The target is a DUF1292 domain-containing protein from Gelderlandvirus.

Target sequence: MTVMNFKGVGREATVIDTSFDEISVLNLDVIEHDYQGQNYELVSIIRKDADGNTEISLMKAEAEKLRDYLNVVLPTMKGNE

Starting antibody Fv, numbered sequentially along each chain: VH: QVQLQESGPGLVKPSETLSLTCTVSGGSISSEEDFWTWIRQSPGKGLEWIGHIHHSGKTSYNPSLKSRLTISIDTSKTQFSLKLSSVTAADTAIYYCVRDDVVTALDIWGQGTMVTVSS VL: DIQMTQSPSSLSASVGDRVTITCQASQDLRNFLNWYQQKPGKAPKLLIYDSSKLQTGVPSRFSGSGSGTDFTFTISSLQPEDIATYFCQHERIKDAAFGGGTKVEIK

This is the structural model for those sequences.
């Protein structure tokens, strides 16, 4: 079973999946990044599972491409309903 | 304010079962992001992670204890518990119940309860 | 399973000194390492999570850094109330482990 929870009024969300023997966690947030006097926002993706933790940060443009890719492929994927 | 309190016998005879309960107050035990955790500390030793339970009922156990260990949760009583069978003197420790917020870490600790395994 | 080696096991310093504690992991933890303070007779208290993020309410003299396998915890100016044992810790969904601790005393 997969559950998505949005925290408070922020842009953070946590997805908990209990469909398998091992729980997995996907934490999504928008974080700030300062570079050469400019303030940027990044999409932070953290995955935690039985075997470890990983973080990826995406520029907005990269996140837009990921969104577009997922919109194309998800309807064709086998899922867990 | 969320608070955690351990309860149970402070003295357990060798070969018997150690049984502890943690009562959670001031908050929900059913939050999706929380892993309800047991940790122990031997006198003069460091901290040892025992295991945890999610409100879904899913658990993870320290491999060294797994064969003797059961962690359970009762959401209606806002409690989770620890049972450790076949105890020896090596199980003498201070036992803590702890909230593990999956986004941060072990952020709320009970005060701890001393359990002595002795004849 | 992941082994945590914490150094030193104890230290003495004067009020106002910079104190540095290290933690080494047997596997790459990325930035997912936490630091705790335990005062005598008390439960541990979370100070820093994910290597460098300060827990709410923790004084700014405490800081952390590092990634991969080598991590550092720093007290920029030691205060009398900082007498405690400090622990590093990693966790995954299936397990967790603590370092052996560093006892900090005032000279």
């Amino acid at each position: 079973m997969t559950v998505m929870n949005f925290k408070g009024v922020g842009r953070e969300a946590t997805v908990i999946d209990t469909s398998f023997d091992e729980i997995s966690v996907l934490n999504l947030d928008v974080i700030e990044h300062d570079y050469q006097g400019q303030n940027y926002e990044l999409v932070s993706i953290i995955r935690k599972d039985a075997d470890g933790n990983t973080e990826i940060s995406l520029m907005k443009a990269e996140a837009e491409k990921l969104r577009d890719y997922l919109n194309v492929v998800l309807p064709t994927m086998k899922g867990n309903e | 304010q969320v608070q955690l309190q351990e309860s149970g016998p402070g003295l357990v005879k060798p070969s018997e079962t150690l049984s502890l309960t943690c009562t959670v107050s001031g908050g929900s035990i059913s939050s999706e992001e929380d892993f309800w955790t047991w940790i122990r500390q031997s006198p003069g030793k460091g901290l040892e992670w025992i295991g945890h339970i999610h409100h879904s009922g899913k658990t993870s156990y320290n491999p060294s204890l797994k064969s003797r260990l059961t962690i359970s949760i009762d959401t209606s009583k806002t409690q989770f518990s620890l049972k450790l069978s076949s105890v020896t003197a090596a199980d003498t420790a201070i036992y803590y119940c702890v909230r593990d917020d999956v986004v941060t870490a072990l952020d709320i600790w009970g005060q701890g309860t001393m359990v002595t395994v002795s004849s | 399973d992941i082994q945590m080696t914490q150094s030193p096991s104890s230290l003495s310093a004067s009020v106002g000194d910079r104190v540095t504690i290290t933690c080494q992991a047997s596997q790459d933890l990325r930035n997912f390492l936490n630091w705790y303070q335990q005062k005598p007779g008390k439960a541990p208290k979370l100070l820093i999570y994910d290597s460098s993020k300060l827990q709410t309410g923790v004084p700014s003299r405490f800081s952390g850094s590092g990634s991969g396998t080598d991590f550092t915890f720093t007290i920029s100016s030691l205060q009398p109330e900082d007498i405690a044992t400090y622990f590093c810790q990693h966790e995954r969904i299936k397990d967790a482990a603590f370092g052996g601790g560093t006892k900090v005393e005032i000279k």

Every structure and outcome described here comes from a computed model of the complex, not from measurement.

## Mutant 1

Heavy E32S/E33I/H54S with light E91H ranks far worse than the starting design. In that design, heavy Glu32 rests against target Val3 and Asn5, while heavy Glu33 forms a salt bridge to target Lys7, which isoleucine cannot do. Heavy His54 touches target Ile23, and light Glu91 hydrogen-bonds to target Asn53. The mutant cannot be placed reliably, so the cause is unclear.

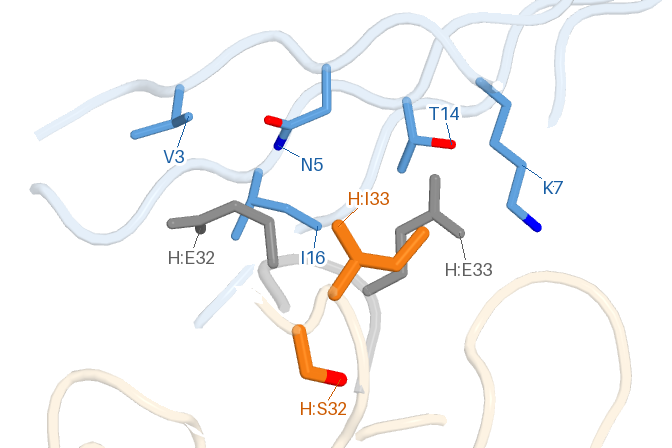
Heavy E32S/E33I overlaid on the parent's pose near target Val3, Asn5, Lys7 and Thr14, with old side chains gray, new ones orange and target residues blue. Only one of the repeated predictions is pictured each time, with dashes for its possible hydrogen bonds; a bond that most other predictions lack is treated as absent in the text.

## Mutant 2

Heavy H54Y/S60K with light R30S/E91T is predicted to be advantageous and becomes the parent. The pose shifts, giving up the salt bridge to target Lys7. In CDR-H2, Tyr54 covers target Asp21 and Glu22 as well as Ile23, and Lys60 pairs with target Asp51, where serine made no lasting contact. Light Ser30 hydrogen-bonds to target Glu55, which arginine did not, and light Thr91 bonds more extensively to target Asn53. These additions suit the acidic, polar surface, though none is isolated.

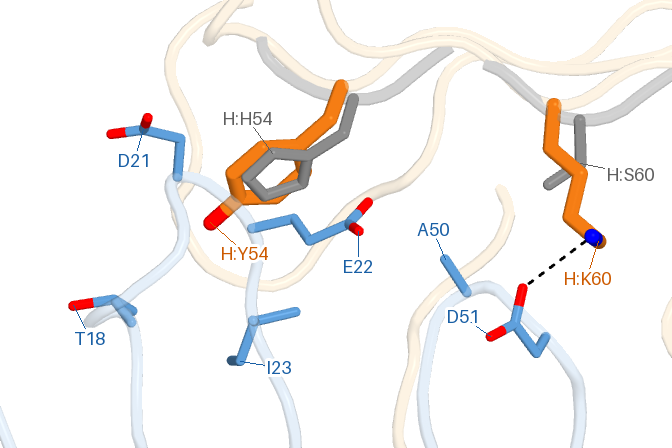
Heavy H54Y/S60K beside target Asp21, Glu22, Ile23, Ala50 and Asp51, with the old binder overlaid on the new pose.

## Mutant 3

Heavy E32S/E33W with light F32W/T91H is predicted to be severely damaging. The heavy glutamates only graze the target in the parent, whereas light Phe32 lies against target Ile46 and the Asn53 to Glu55 strand, and light Thr91 holds Asn53. Larger rings may crowd this area, but the model offers no dependable pose to check.

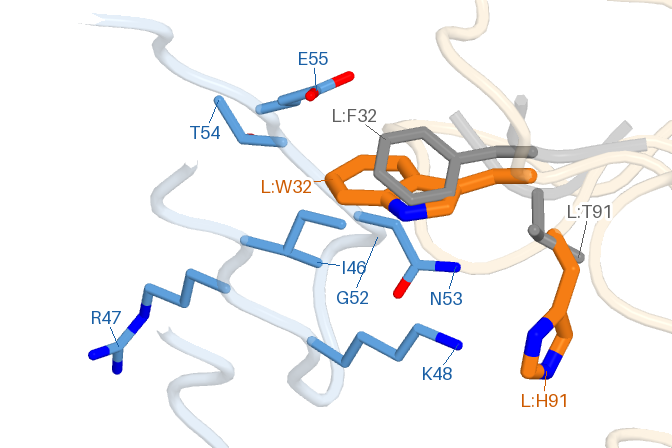
Light F32W/T91H overlaid on the parent's pose near target Ile46, Lys48, Asn53, Thr54 and Glu55.

## Mutant 4

Heavy F35Y/Y54R with light F32V/I93L ranks worse. Heavy Arg54 gains a salt bridge to target Asp21 but leaves Glu22, and nearby Ser56 lets go of Asp21. Heavy Tyr35 keeps target Ile23 while losing Asp49 and Ala50. Light Val32 no longer reaches target Ile46, Thr54 or Glu55. The new charge pair and light Leu93's contact with target Ala50 apparently fail to offset the lost aromatic packing.

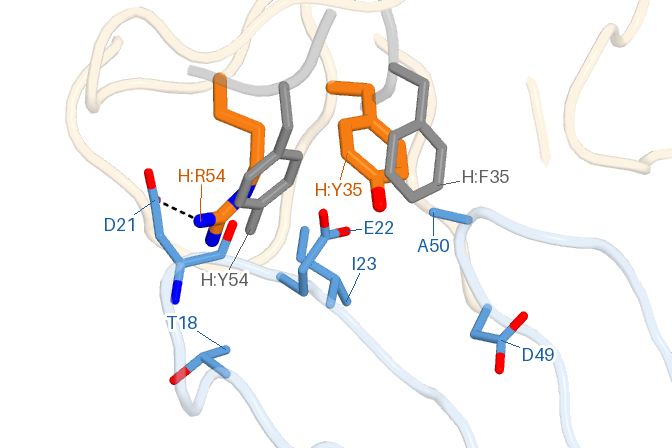
Heavy F35Y/Y54R with target Asp21, Glu22, Ile23, Asp49 and Ala50.

## Mutant 5

Heavy F35L/Y54M/S56R with light T91V ranks far worse, and its placement is uncertain. The swaps remove both heavy-chain rings around target Ile23 and put a long side chain where heavy Ser56 meets the target Asp21 backbone. Valine also lacks the hydroxyl that light Thr91 offers target Asn53. Any of these could matter.

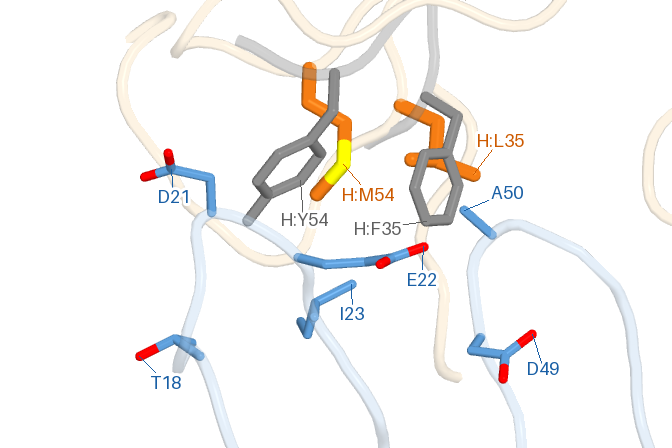
Heavy F35L/Y54M near target Asp21, Glu22, Ile23, Asp49 and Ala50.

## Mutant 6

The combination of heavy E32F/E33F and light T91L/K94H is predicted to be damaging. Heavy Phe32 and Phe33 find target Met1 and Ile16, respectively, but CDR-L3 loosens. Light Leu91 and its neighbor Arg92 lose the hydrogen bonds to target Asn53, and light His94 loses lysine's backbone bond to target Asp51. That polar network seems to matter more than the added hydrophobic contact.

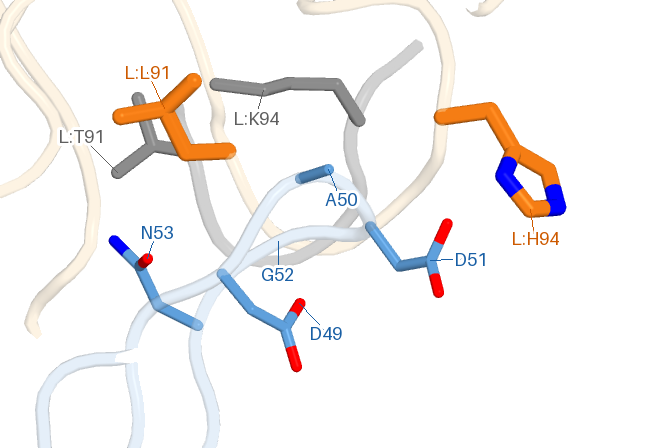
Light T91L/K94H beside target Ala50, Asp51, Gly52 and Asn53.

## Mutant 7

Heavy E33F/V103L ranks better, and both swaps are carried forward. Phe33 packs against target Ile16 and Ile23, where glutamate only brushed Ile23. In CDR-H3, Leu103 trades valine's backbone hydrogen bond to target Lys48 for contact with Val25. Both probably bury exposed hydrophobic strand residues. The earlier setback involving heavy E33F therefore likely came from its companion swaps.

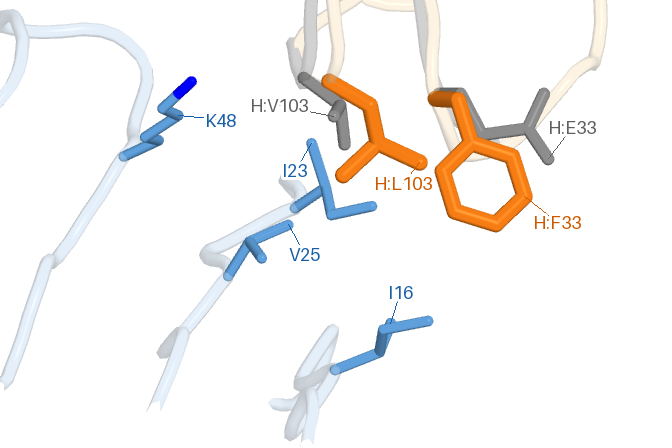
Heavy E33F/V103L with target Ile16, Ile23, Val25 and Lys48.

## Mutant 8

For heavy K58L with light F32Y, the prediction is severe damage, with no credible binding mode. Leucine removes the amine of heavy Lys58, which bonds to the target Phe20 backbone and lies beside acidic Asp21 and Glu22. Tyrosine adds a hydroxyl to the light-chain ring that packs against target Ile46. Their effects cannot be separated.

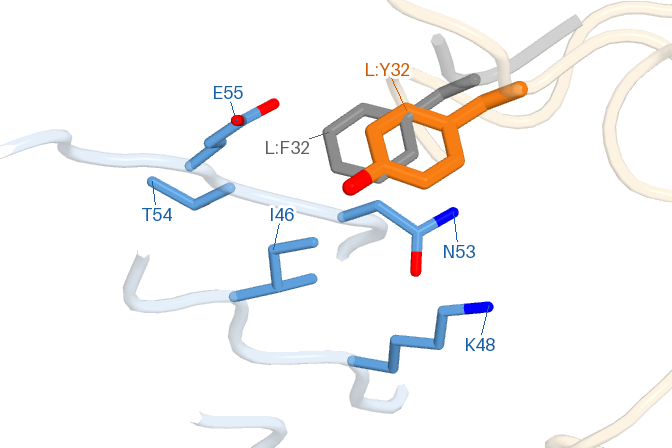
Light F32Y near target Ile46, Lys48, Asn53, Thr54 and Glu55.

## Mutant 9

Heavy F35Y/H52P ranks worse than the parent. Tyr35 adds a hydrogen bond to the target Ile23 backbone but again gives up Asp49 and Ala50, and Pro52 loses histidine's contact with Ala50. Heavy Lys58 also releases target Phe20, and heavy Lys60 moves from target Asp51 toward Ala50. The new bond may come at the cost of the surrounding fit.

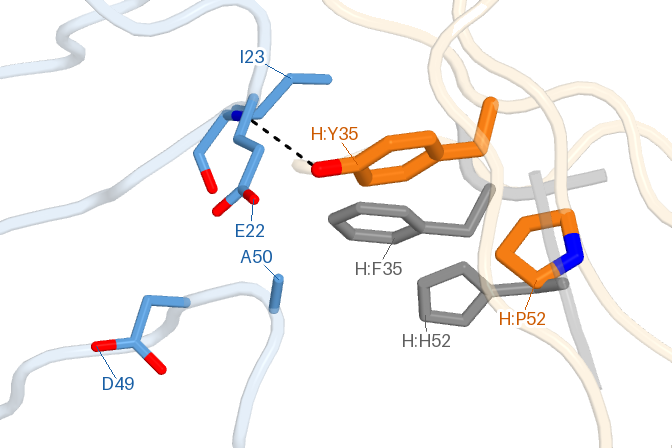
Heavy F35Y/H52P beside target Glu22, Ile23, Asp49 and Ala50.

## Mutant 10

Heavy Y54H/S56Y/V102Q with light T91Q is predicted to be highly damaging. Glutamine puts a polar group where heavy Val102 nestles against target Ile23, Val25 and Lys48. The other swaps shrink the ring over target Asp21 and Glu22 and enlarge the small residues bonded to target Asp21 and Asn53. With the pose unresolved, these remain possible causes only.

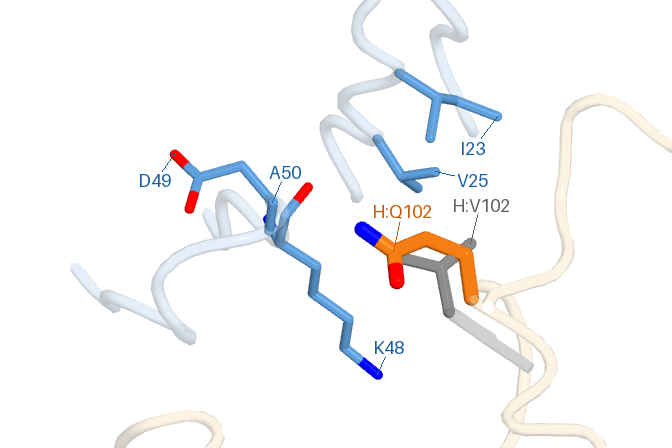
Heavy V102Q near target Ile23, Val25 and Lys48.

## Mutant 11

Heavy F33Y/F35Y/S56A with light S30G ranks worse. Heavy Tyr33 keeps target Ile16 but slips off Ile23, and heavy Tyr35 repeats its exchange of Asp49 and Ala50 contacts for a bond to Ile23. Heavy Ala56 and light Gly30 drop the serines' hydrogen bonds to target Asp21 and Glu55. Hydroxyls seem more useful on these small residues than on the rings.

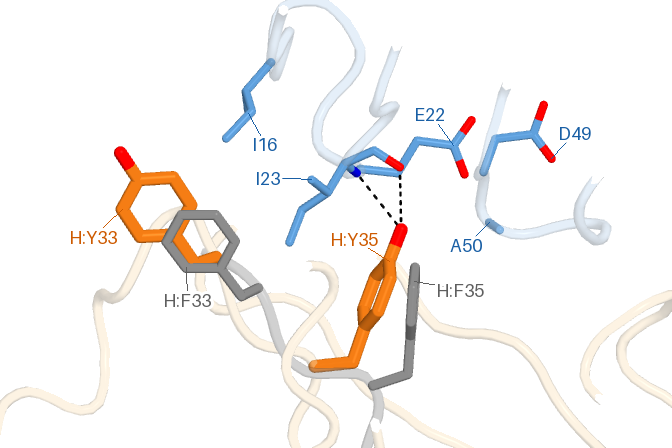
Heavy F33Y/F35Y with target Ile16, Ile23, Asp49 and Ala50.

## Mutant 12

Pairing heavy F33S/K60S with light R92K/K94R is predicted to be damaging. Light Arg94 adds hydrogen bonds to target Asp49 and Asn53, but light Lys92 keeps only the main-chain pairing with Asn53 and loses Thr54. The heavy serines give up the packing against target Ile16 and the salt bridge to Asp51. Those losses plausibly outweigh the gain.

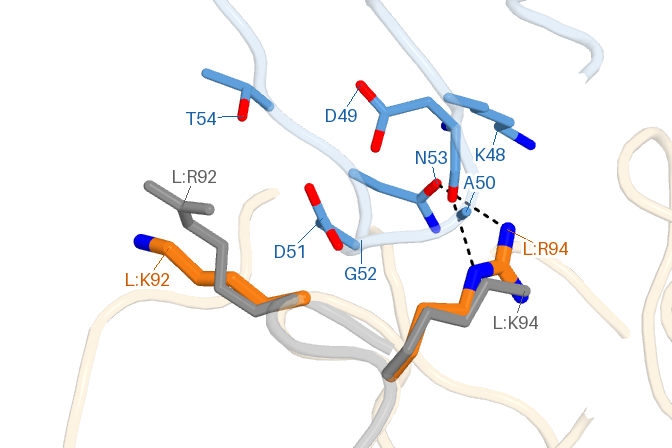
Light R92K/K94R beside target Asp49, Ala50, Asp51, Asn53 and Thr54.

## Mutant 13

Heavy Y54R/K58H ranks worse. Arg54 retains only target Ile23 from tyrosine's footprint, while His58 hydrogen-bonds to target Glu22 instead of the Phe20 backbone. Heavy Ser56 loses its bond to target Asp21 too, suggesting that CDR-H2 fits this loop as a unit.

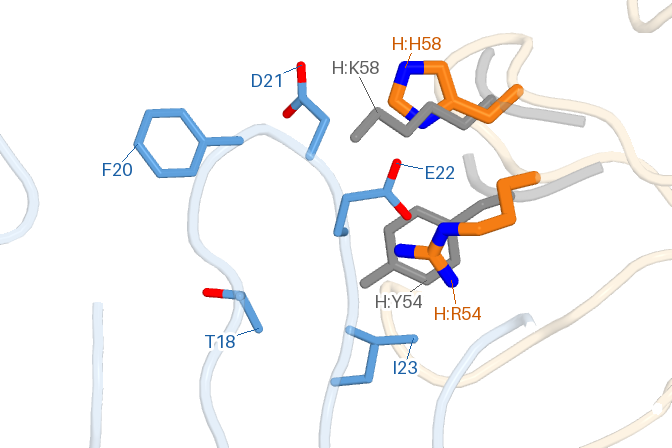
Heavy Y54R/K58H with target Phe20, Asp21, Glu22 and Ile23.

## Mutant 14

Heavy F33I/L103P with light S30L/F32G ranks far worse. Light Gly32 leaves only a faint touch on target Asn53 where the ring spanned Ile46 and Asn53 to Glu55. Light Leu30 contacts target Thr54 and Glu55 without serine's hydrogen bond. Heavy Ile33 loses target Ile16, while heavy Pro103 keeps Val25 and adds a backbone bond to Lys48. Removing the two rings is a plausible cause.

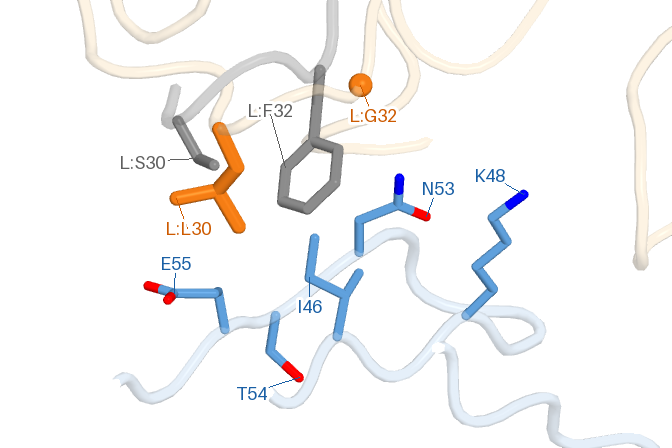
Light S30L/F32G near target Ile46, Asn53, Thr54 and Glu55.

## Mutant 15

Heavy H52F/Y54R/K58Y with light T91S is predicted to be severely damaging. Heavy Arg54 and Tyr58 both leave target Asp21 and Glu22, the bond to the Phe20 backbone disappears, and heavy Phe52 only skims target Ala50. Light Ser91 still hydrogen-bonds to target Asn53, though without the main-chain pairing. CDR-H2's retreat from the acidic loop is the likelier problem.

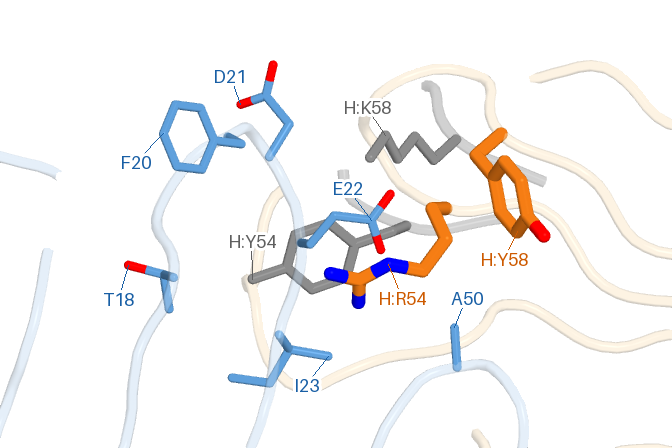
Heavy Y54R/K58Y with target Phe20, Asp21, Glu22, Ile23 and Ala50.

## Mutant 16

With heavy Y54R/K58R, the design ranks worse. Arg58 forms a salt bridge to target Glu22 but loses Phe20 and Asp21. Arg54 bonds to the target Asp21 backbone without tyrosine's broad packing, and heavy Ser56 loses its own bond there. Positive charge alone appears insufficient for this acidic loop.

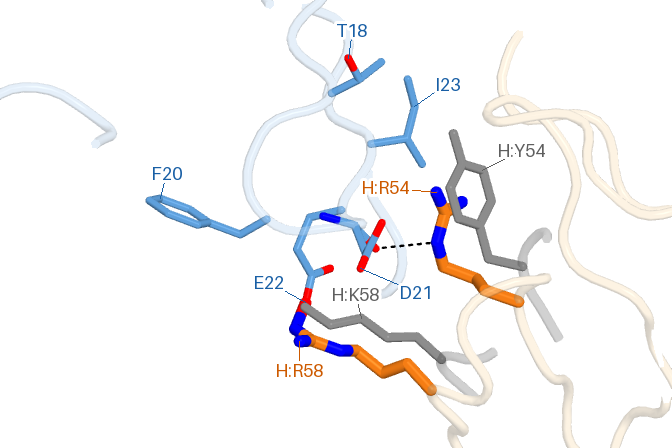
Heavy Y54R/K58R beside target Phe20, Asp21, Glu22 and Ile23.

## Mutant 17

Heavy S56T/V102I with light N31K/S52K is predicted to be advantageous, and all four swaps are kept. Heavy Thr56 preserves the bond to the target Asp21 backbone. Heavy Ile102 meets target Ile23, Val25 and Lys48 as valine did, perhaps filling the space better. Light Lys31 reaches target Ile46, which asparagine did not, while heavy Phe35 loses target Asp49. Light position 52 stays off the target, so contacts explain no role for it.

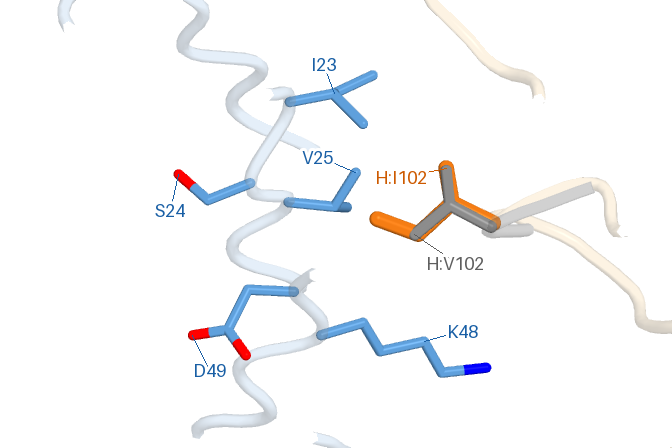
Heavy V102I with target Ile23, Val25 and Lys48.

## The resulting design

Mutant 17 is the best overall, carrying heavy E33F/H54Y/S56T/S60K/V102I/V103L and light R30S/N31K/S52K/E91T. It ranks far better than the start, although its modelled interface is only moderately confident.

Final sequence: VH: QVQLQESGPGLVKPSETLSLTCTVSGGSISSEFDFWTWIRQSPGKGLEWIGHIYHTGKTKYNPSLKSRLTISIDTSKTQFSLKLSSVTAADTAIYYCVRDDILTALDIWGQGTMVTVSS VL: DIQMTQSPSSLSASVGDRVTITCQASQDLSKFLNWYQQKPGKAPKLLIYDSKKLQTGVPSRFSGSGSGTDFTFTISSLQPEDIATYFCQHTRIKDAAFGGGTKVEIK

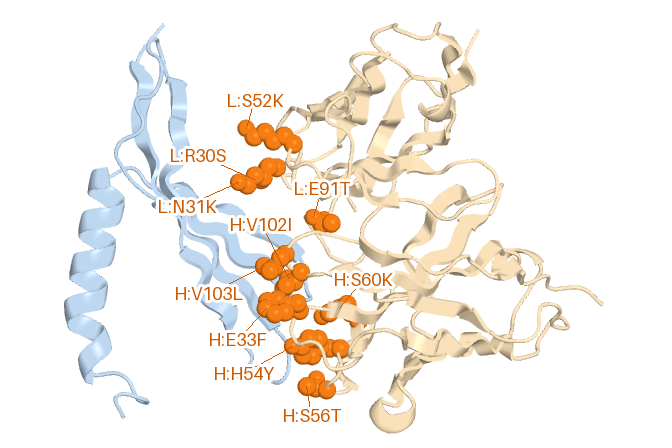
The final complex, with the target pale blue, the binder pale orange and side chains that differ from the start as orange spheres.

## What the predictions favor

Because every mutant combines swaps, these preferences are inferred from patterns. The predictions favor hydrophobic cover for target Ile16, Ile23 and Val25, supplied by phenylalanine at heavy 33 and 35, isoleucine at heavy 102 and leucine at heavy 103. The target's Phe20 to Glu22 loop is best met by heavy Tyr54, a small hydroxyl side chain at heavy 56, and heavy Lys58. Heavy His52 and Lys60 engage target Ala50 and Asp51.

On the light chain, the predictions favor Phe32 across target Ile46 and Asn53 to Glu55, flanked by Ser30 and Lys31, with Asp50 pairing with target Lys48. Light Thr91, Arg92 and Lys94 hold target Asn53 and Asp51, largely through backbone hydrogen bonds.

Arginine at heavy 54, tyrosine at heavy 35, and every tested replacement of heavy Lys58, light Phe32 or light Thr91 appear only in mutants that rank worse. The predictions argue against trading aromatic packing or established backbone bonds for an extra charge pair.